Editing a nanobody against a bacterial DUF177 protein

The target, a bacterial DUF177 domain-containing protein, has the sequence: MKLKISNFISLAVGYKEESDFKIKEPIDDLRLSKPIKAHLTLMRLKEGISVKIEDMETACDTACVKCLYKFSSGIKVPYAERVYYMEKPQSFDVEADQPDIFMVDLKQNEIDLTEMIRQEILLHFEPYQVCSKGCKGLCPKCGTNLNKKKCKCKIEKPDPEGTYKPFKNLKDLIK

The starting nanobody has the sequence: EVQLVESGGGVVQPGGSLRLSCVASRILLLFFAMAWYRQTPGNQRDWLATIENDDTTNYADSVKGRFTVSRDNAKNTVYLQMNSLRPEDTALYYCRDENNDYWGQGTLVTVSS

Here is the predicted structure of the unmutated complex.
Amino acid sequence: MKLKISNFISLAVGYKEESDFKIKEPIDDLRLSKPIKAHLTLMRLKEGISVKIEDMETACDTACVKCLYKFSSGIKVPYAERVYYMEKPQSFDVEADQPDIFMVDLKQNEIDLTEMIRQEILLHFEPYQVCSKGCKGLCPKCGTNLNKKKCKCKIEKPDPEGTYKPFKNLKDLIK
Amino acid sequence: EVQLVESGGGVVQPGGSLRLSCVASRILLLFFAMAWYRQTPGNQRDWLATIENDDTTNYADSVKGRFTVSRDNAKNTVYLQMNSLRPEDTALYYCRDENNDYWGQGTLVTVSS
Repeated sequence: MKLKISNFISLAVGYKEESDFKIKEPIDDLRLSKPIKAHLTLMRLKEGISVKIEDMETACDTACVKCLYKFSSGIKVPYAERVYYMEKPQSFDVEADQPDIFMVDLKQNEIDLTEMIRQEILLHFEPYQVCSKGCKGLCPKCGTNLNKKKCKCKIEKPDPEGTYKPFKNLKDLIK
Repeated sequence: EVQLVESGGGVVQPGGSLRLSCVASRILLLFFAMAWYRQTPGNQRDWLATIENDDTTNYADSVKGRFTVSRDNAKNTVYLQMNSLRPEDTALYYCRDENNDYWGQGTLVTVSS
């Protein structure tokens, strides 16, 4: 998401402007299922522009790590802030490997929020999600979803005792 | 809630002029590209003009030279000045936030003698 800031950069230091925004455009490497909605605040600084993003919300399609059930998972970023510099500070001016330095594009008079947003979504994304707290997962032998039905890979006939006994012996629970 | 509210539509004779306004709430037009579209019954919305947040403007060939898009950032308002109106300009006119994909409800312009 790029913002043209020609009118903003002519304002006095300390000027602040706010707006809601919505992004429908895809961001690389993100599998988002909803537009990104947030509140944006820009403040004019001597060295550049302070960019604050609040209450950023979106969602992604994901799969349960236990049973592979596909579901939409919400992502919330309560707060993020970056400074976009107009001039390179002397401490960082030639290093090609500084991916977290944000600059105003003075040739186009714009700032690009895409990487800031991408970083914050990734920081707030939980990579190992389950569909429910009590998910039983898949049978490792047959792939049956144990949340929906019992696996037939147990004893080939129903055991007269009738159940898999994860603690069939109290001694296993008591040391 | 974000809202775009158009106004200034009405009935005008051929060769006349109208000025449409679009007032935004909760989004600050200073940051975004805004555009005007129009729609006749049974047709898709046609793009007419865009104003970027740096005030760069672009126009469809059908309205170039007759329509002017502008904005007033202090009033959070975008305008469409329409001159030399023709009967084929009769339509429902919409403003759109091109970056956030918000649409107004539209304002009706009728050009008839």

The site is mostly strand, including target residues L3, K4, E17 to K22, L40 and L42, with S6 and N7 in a helix and M1 and K24 in loops. The nanobody's CDR1 lies along target E17 to D20 and reaches M1, L3, N7 and L42. CDR2 meets target K4 and N7, while CDR3 meets target F21, K22 and K24. Numbering is sequential along each chain and follows no antibody scheme. All structures here are predicted, and every binding outcome is computed from them rather than measured.

The first variant, F32Y/D101P, is predicted to impair binding severely. In the starting design, F32 of CDR1 rests against target M1, L3 and S19, and D101 of CDR3 forms a salt bridge with target K24. The variant cannot be placed reliably on the target. Tyrosine brings a hydroxyl to a largely nonpolar patch, while proline removes a charge and constrains the backbone, so either could be responsible. The starting design remains the running best.

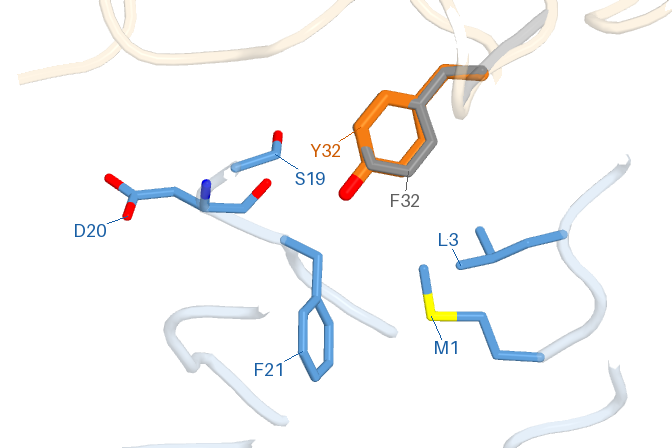
F32Y, laid onto the earlier design's pose near target M1, L3 and S19, with the old side chain gray, the new one orange and target residues blue. These views use one predicted model apiece and draw its polar contacts as dashes; the discussion ignores those that don't recur across predictions.

L30A/F31L is predicted to improve binding. Both CDR1 side chains shrink. L30 lay against target N7, whereas A30 only grazes target K4. F31 touched target E17, S19 and L42, and L31 keeps just the nonpolar contact with L42. These lost contacts do not explain the gain, though a less bulky loop may settle more easily. The pair becomes the running best, in which nanobody R26 also forms a salt bridge with target D20.

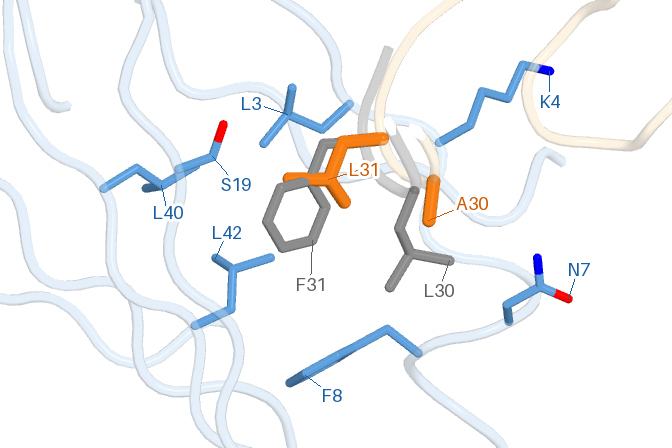
L30A/F31L beside target K4, N7, S19 and L42.

N100S is predicted to diminish binding sharply. N100 in CDR3 lies against target F21 and hydrogen bonds to the backbone of target K22, but with serine no dependable binding mode emerges. This single edit shows that the position matters. Serine is polar too, but is probably too short to do both jobs of the asparagine.

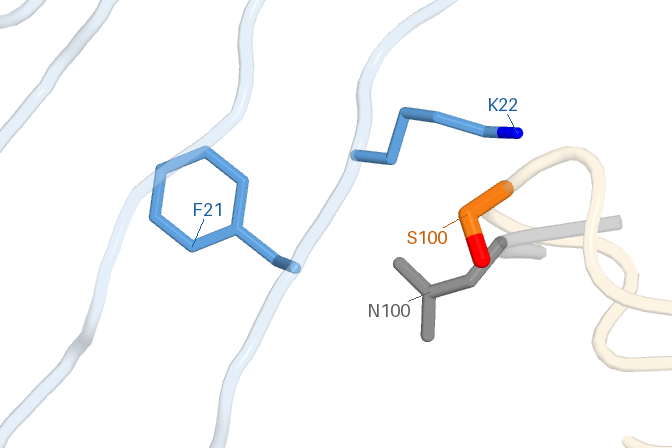
N100S beside target F21 and K22.

The variant A30E/N100W is predicted to bind far worse, and its placement is uncertain. Glutamate adds bulk and charge where A30 just brushed target K4. Tryptophan could in principle stack on target F21, but it lacks the amide that bonded to the target K22 backbone. Losing that amide is a plausible cause, as with serine, although A30E may contribute.

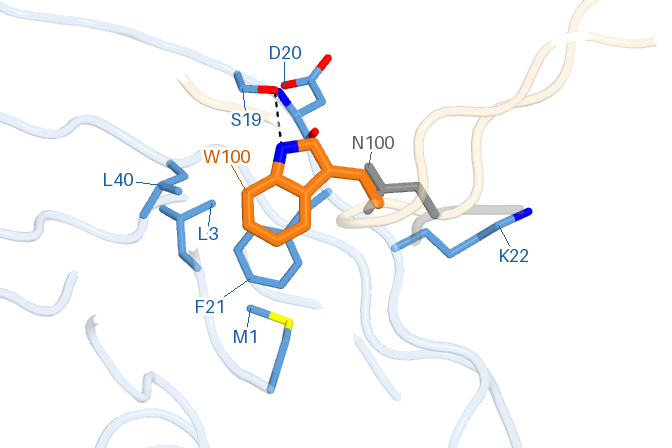
N100W among target residues including F21, K22 and L40.

R26M/L28V is predicted to be very harmful. In CDR1, R26 holds target D20 through side-chain packing, a salt bridge and a hydrogen bond between backbones. L28 leans on target E17, and its backbone bonds to target S19. Methionine cannot form the salt bridge, and valine branches close to the backbone, which might disturb the loop. The variant yields no trustworthy complex that could distinguish these effects.

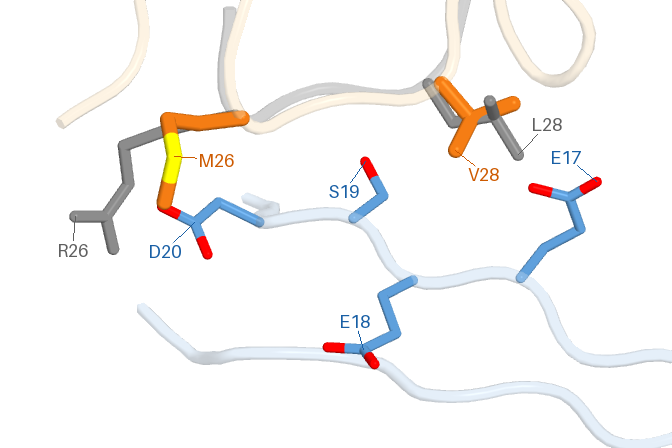
R26M/L28V, laid onto the earlier design's pose along target E17 to D20.

With R26N/I27T, binding is predicted to be greatly impaired. Both original residues contact target D20, and the variant has no well-defined position on the target. Asparagine is shorter than arginine and uncharged, while threonine offers less nonpolar surface than isoleucine, so the hold on D20 may weaken from two sides.

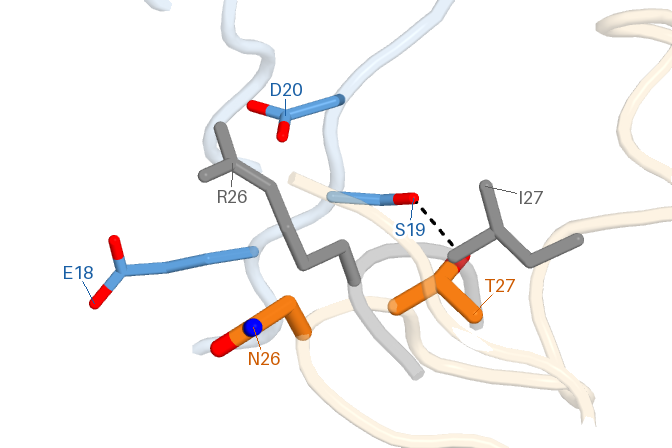
R26N/I27T beside target E18, S19 and D20.

R26N/L28T is also predicted to bind much worse, with no reliable arrangement of the two chains. It gives up the charge that paired with target D20 and puts a branched polar residue where leucine met target E17. All three variants lacking R26 fare badly, which suggests that its salt bridge matters, but each carries a second edit.

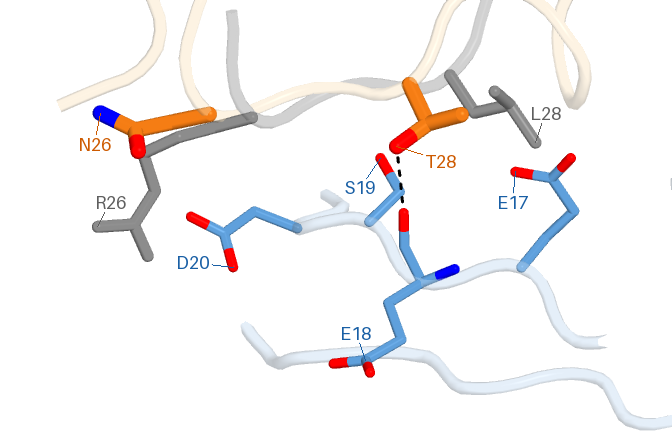
R26N/L28T along target E17 to D20.

F32L alone is predicted to impair binding strongly. In the running best, the F32 ring sits against target L3, and with leucine the model no longer settles on a complex. Nonpolar character is evidently not enough, and the size or flat shape of phenylalanine probably counts. The earlier tyrosine variant, though paired with another edit, gives no support for enlarging the ring with a hydroxyl.

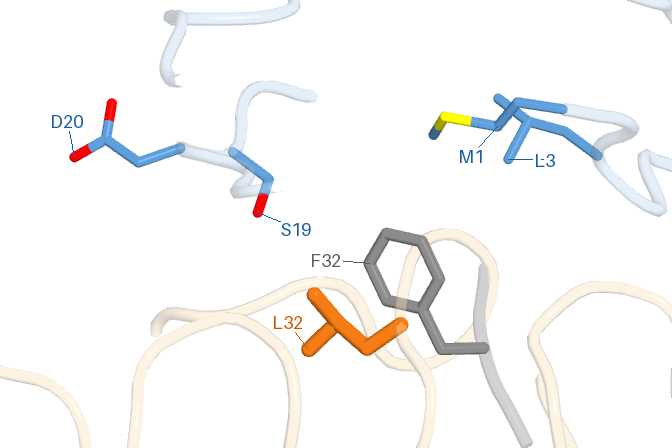
F32L beside target M1, L3, S19 and D20.

The pair I27T/Y102L is predicted to diminish binding greatly. I27 contacts target D20, and Y102 in CDR3 lies against target K22, where an aromatic ring suits the long lysine side chain. The variant's docking is too uncertain to read. Both edits trim packing surface, and neither can be singled out.

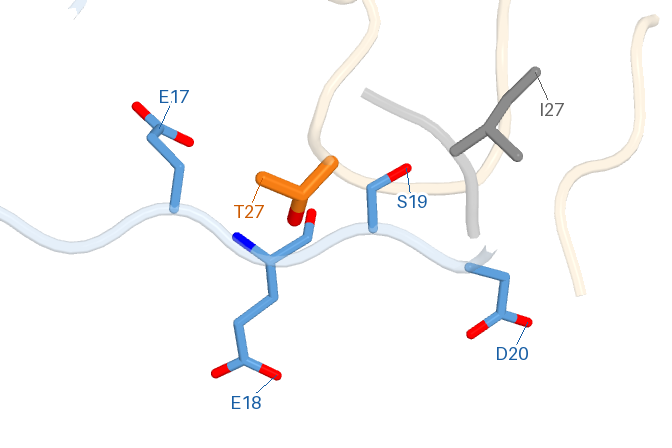
I27T, laid onto the earlier design's pose near target E17 to D20.

L31F/D101R is predicted to be very harmful, leaving no credible bound structure. L31 touched target L42, and D101 paired with target K24. Arginine turns that attraction into a meeting of positive charges. Since the starting design accommodated F31, the charge reversal is the likelier cause, though the edits are not separated.

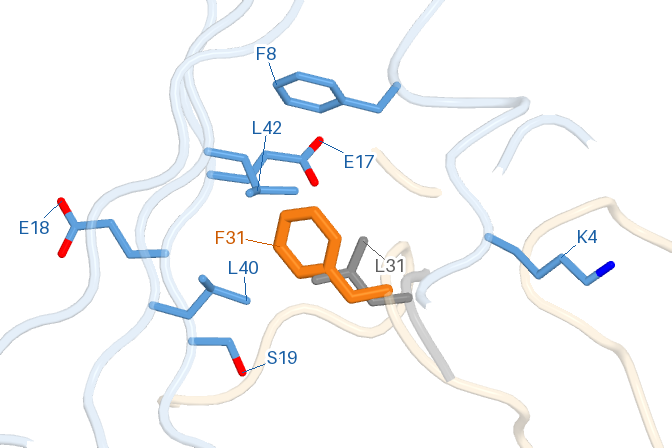
L31F among target residues including E17, S19, L40 and L42.

L28M/N99A is predicted to bind far worse. L28 met target E17 and S19, while N99 in CDR3 made only glancing contact with target K22. The variant cannot be positioned with confidence, and the old contacts offer little explanation for so large an effect. N99 might help to shape its loop, but that is conjecture.

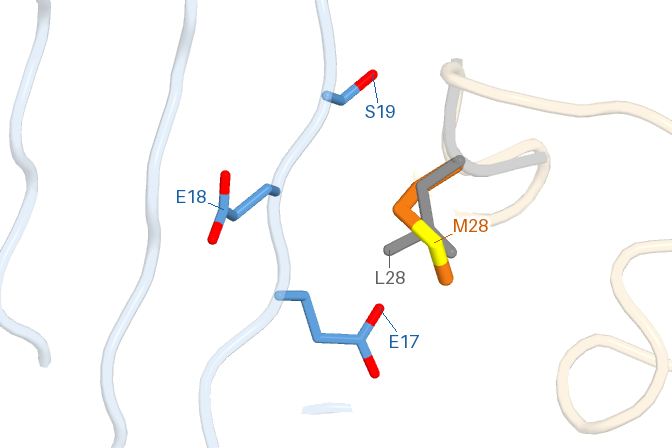
L28M beside target E17, E18 and S19.

L28K is predicted to boost binding. Lysine keeps both contacts of leucine, resting on target E17 and bonding through its backbone to target S19. Elsewhere, nanobody F32 regains contact with target S19, and L31 loses touch with target L42. A polar, positive side chain plausibly suits the acidic surroundings better, although no salt bridge appears. L28K is carried into the running best.

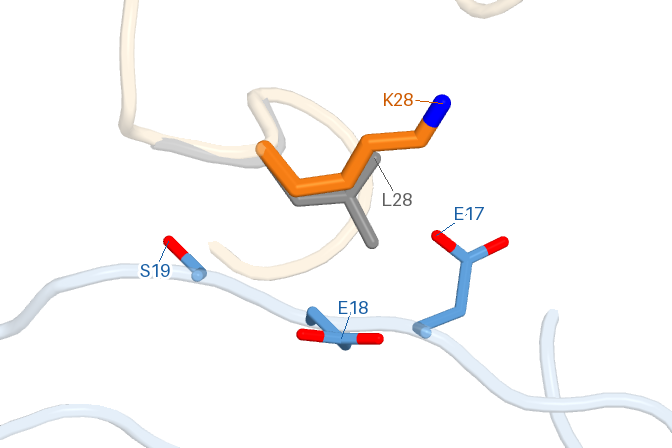
L28K beside target E17, E18 and S19.

N53T in CDR2 is predicted to be harmless, with no clear gain. Threonine retains the contact with target K4 and the bond from its own backbone to target N7, but loses the asparagine's hydrogen bond to the K4 backbone. That bond therefore seems dispensable here. The running best keeps N53.

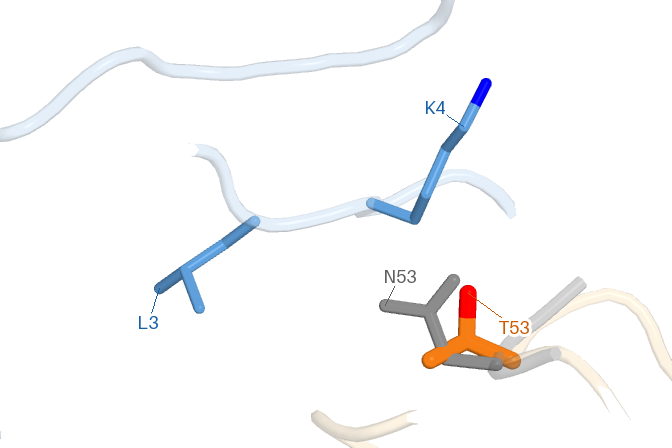
N53T beside target L3 and K4.

D54N/D101V is predicted to impair binding heavily. Position 54 in CDR2 stays marginal, with D54 skimming target K4 and S6, and N54 only S6. V101 bonds backbone to backbone with target K22 and touches target K22, I23, K24 and P35, but the salt bridge to K24 is gone. Nanobody L31 gains a backbone bond to target K4 and contact with L42, while I27 and N100 lose their packing against target D20 and F21. The new contacts apparently do not make up for these losses, though D54N may share the responsibility.

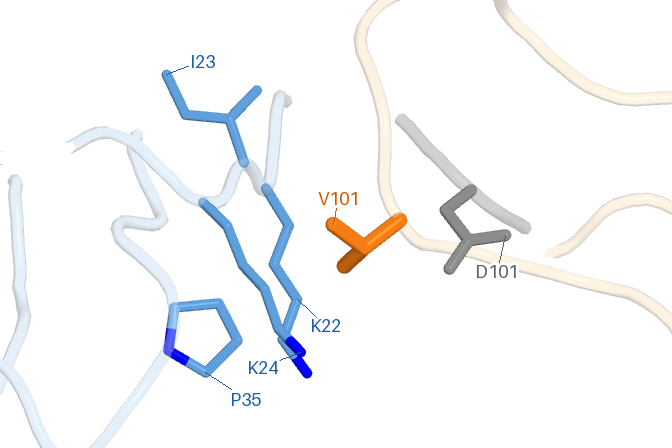
D101V beside target K22, I23, K24 and P35.

The variant K28S/N53S is predicted to bind better. S28 preserves the contact with target E17 and the backbone bond to target S19, and adds a hydrogen bond to E17. S53 gives up packing against target K4 but still bonds to the K4 backbone and to target N7. Nanobody A30 now also reaches target E17. Position 28 evidently needs no positive charge, and the new hydrogen bond may help, but the credit belongs to the pair. Both edits join the running best.

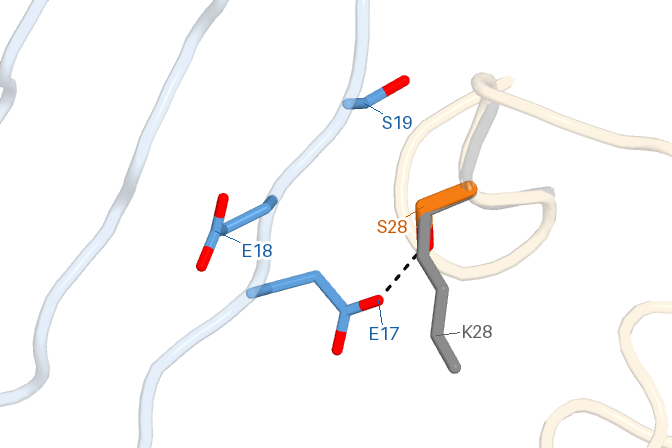
K28S beside target E17, E18 and S19.

D54G/D101N is predicted to diminish binding substantially. G54 loses the faint contacts of D54 with target K4, S6 and N7. D101 had a backbone bond to target K22 and a salt bridge with target K24, whereas N101 only brushes both, and A30 leaves target E17. Asparagine has nearly the shape of aspartate, so the missing charge is a likely cause, although glycine may also loosen CDR2. The running best is unchanged.

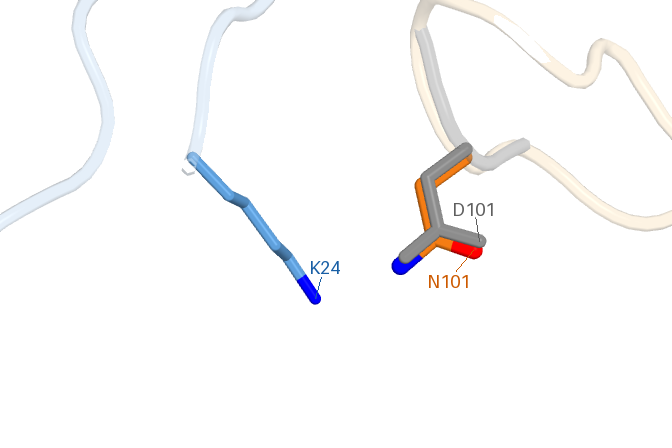
D101N beside target K24.

The overall best design carries L28S/L30A/F31L/N53S relative to the start. It is predicted to bind far better than the starting nanobody, and its interface is modelled with confidence.

Its sequence is: EVQLVESGGGVVQPGGSLRLSCVASRISLALFAMAWYRQTPGNQRDWLATIESDDTTNYADSVKGRFTVSRDNAKNTVYLQMNSLRPEDTALYYCRDENNDYWGQGTLVTVSS

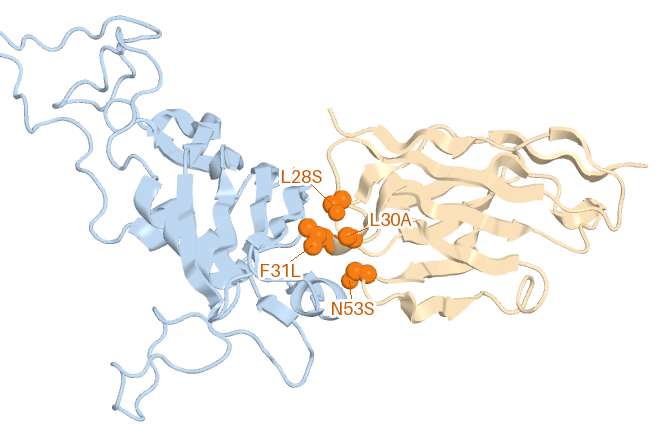
The whole final complex, with the target pale blue, the nanobody pale orange and the side chains that differ from the start as orange spheres.

For this target, the predictions favor a binder that follows the stretch from E17 to K24 with backbone hydrogen bonds and well-matched charges. The clearest needs, each shown by a single edit, are phenylalanine at nanobody position 32, against target M1, L3 and S19, and asparagine at 100, against target F21 and the K22 backbone. The predictions also favor keeping R26 and I27 at target D20, D101 at target K24 and Y102 at target K22, though that evidence comes from paired edits. Near target E17, they favor serine or lysine at 28 and the smaller pair A30 and L31. Position 53 accepts several small polar residues. The changes to avoid are removing or reversing the charges at 26 and 101, shrinking F32 or N100, and trading the salt bridge with target K24 for nonpolar contact.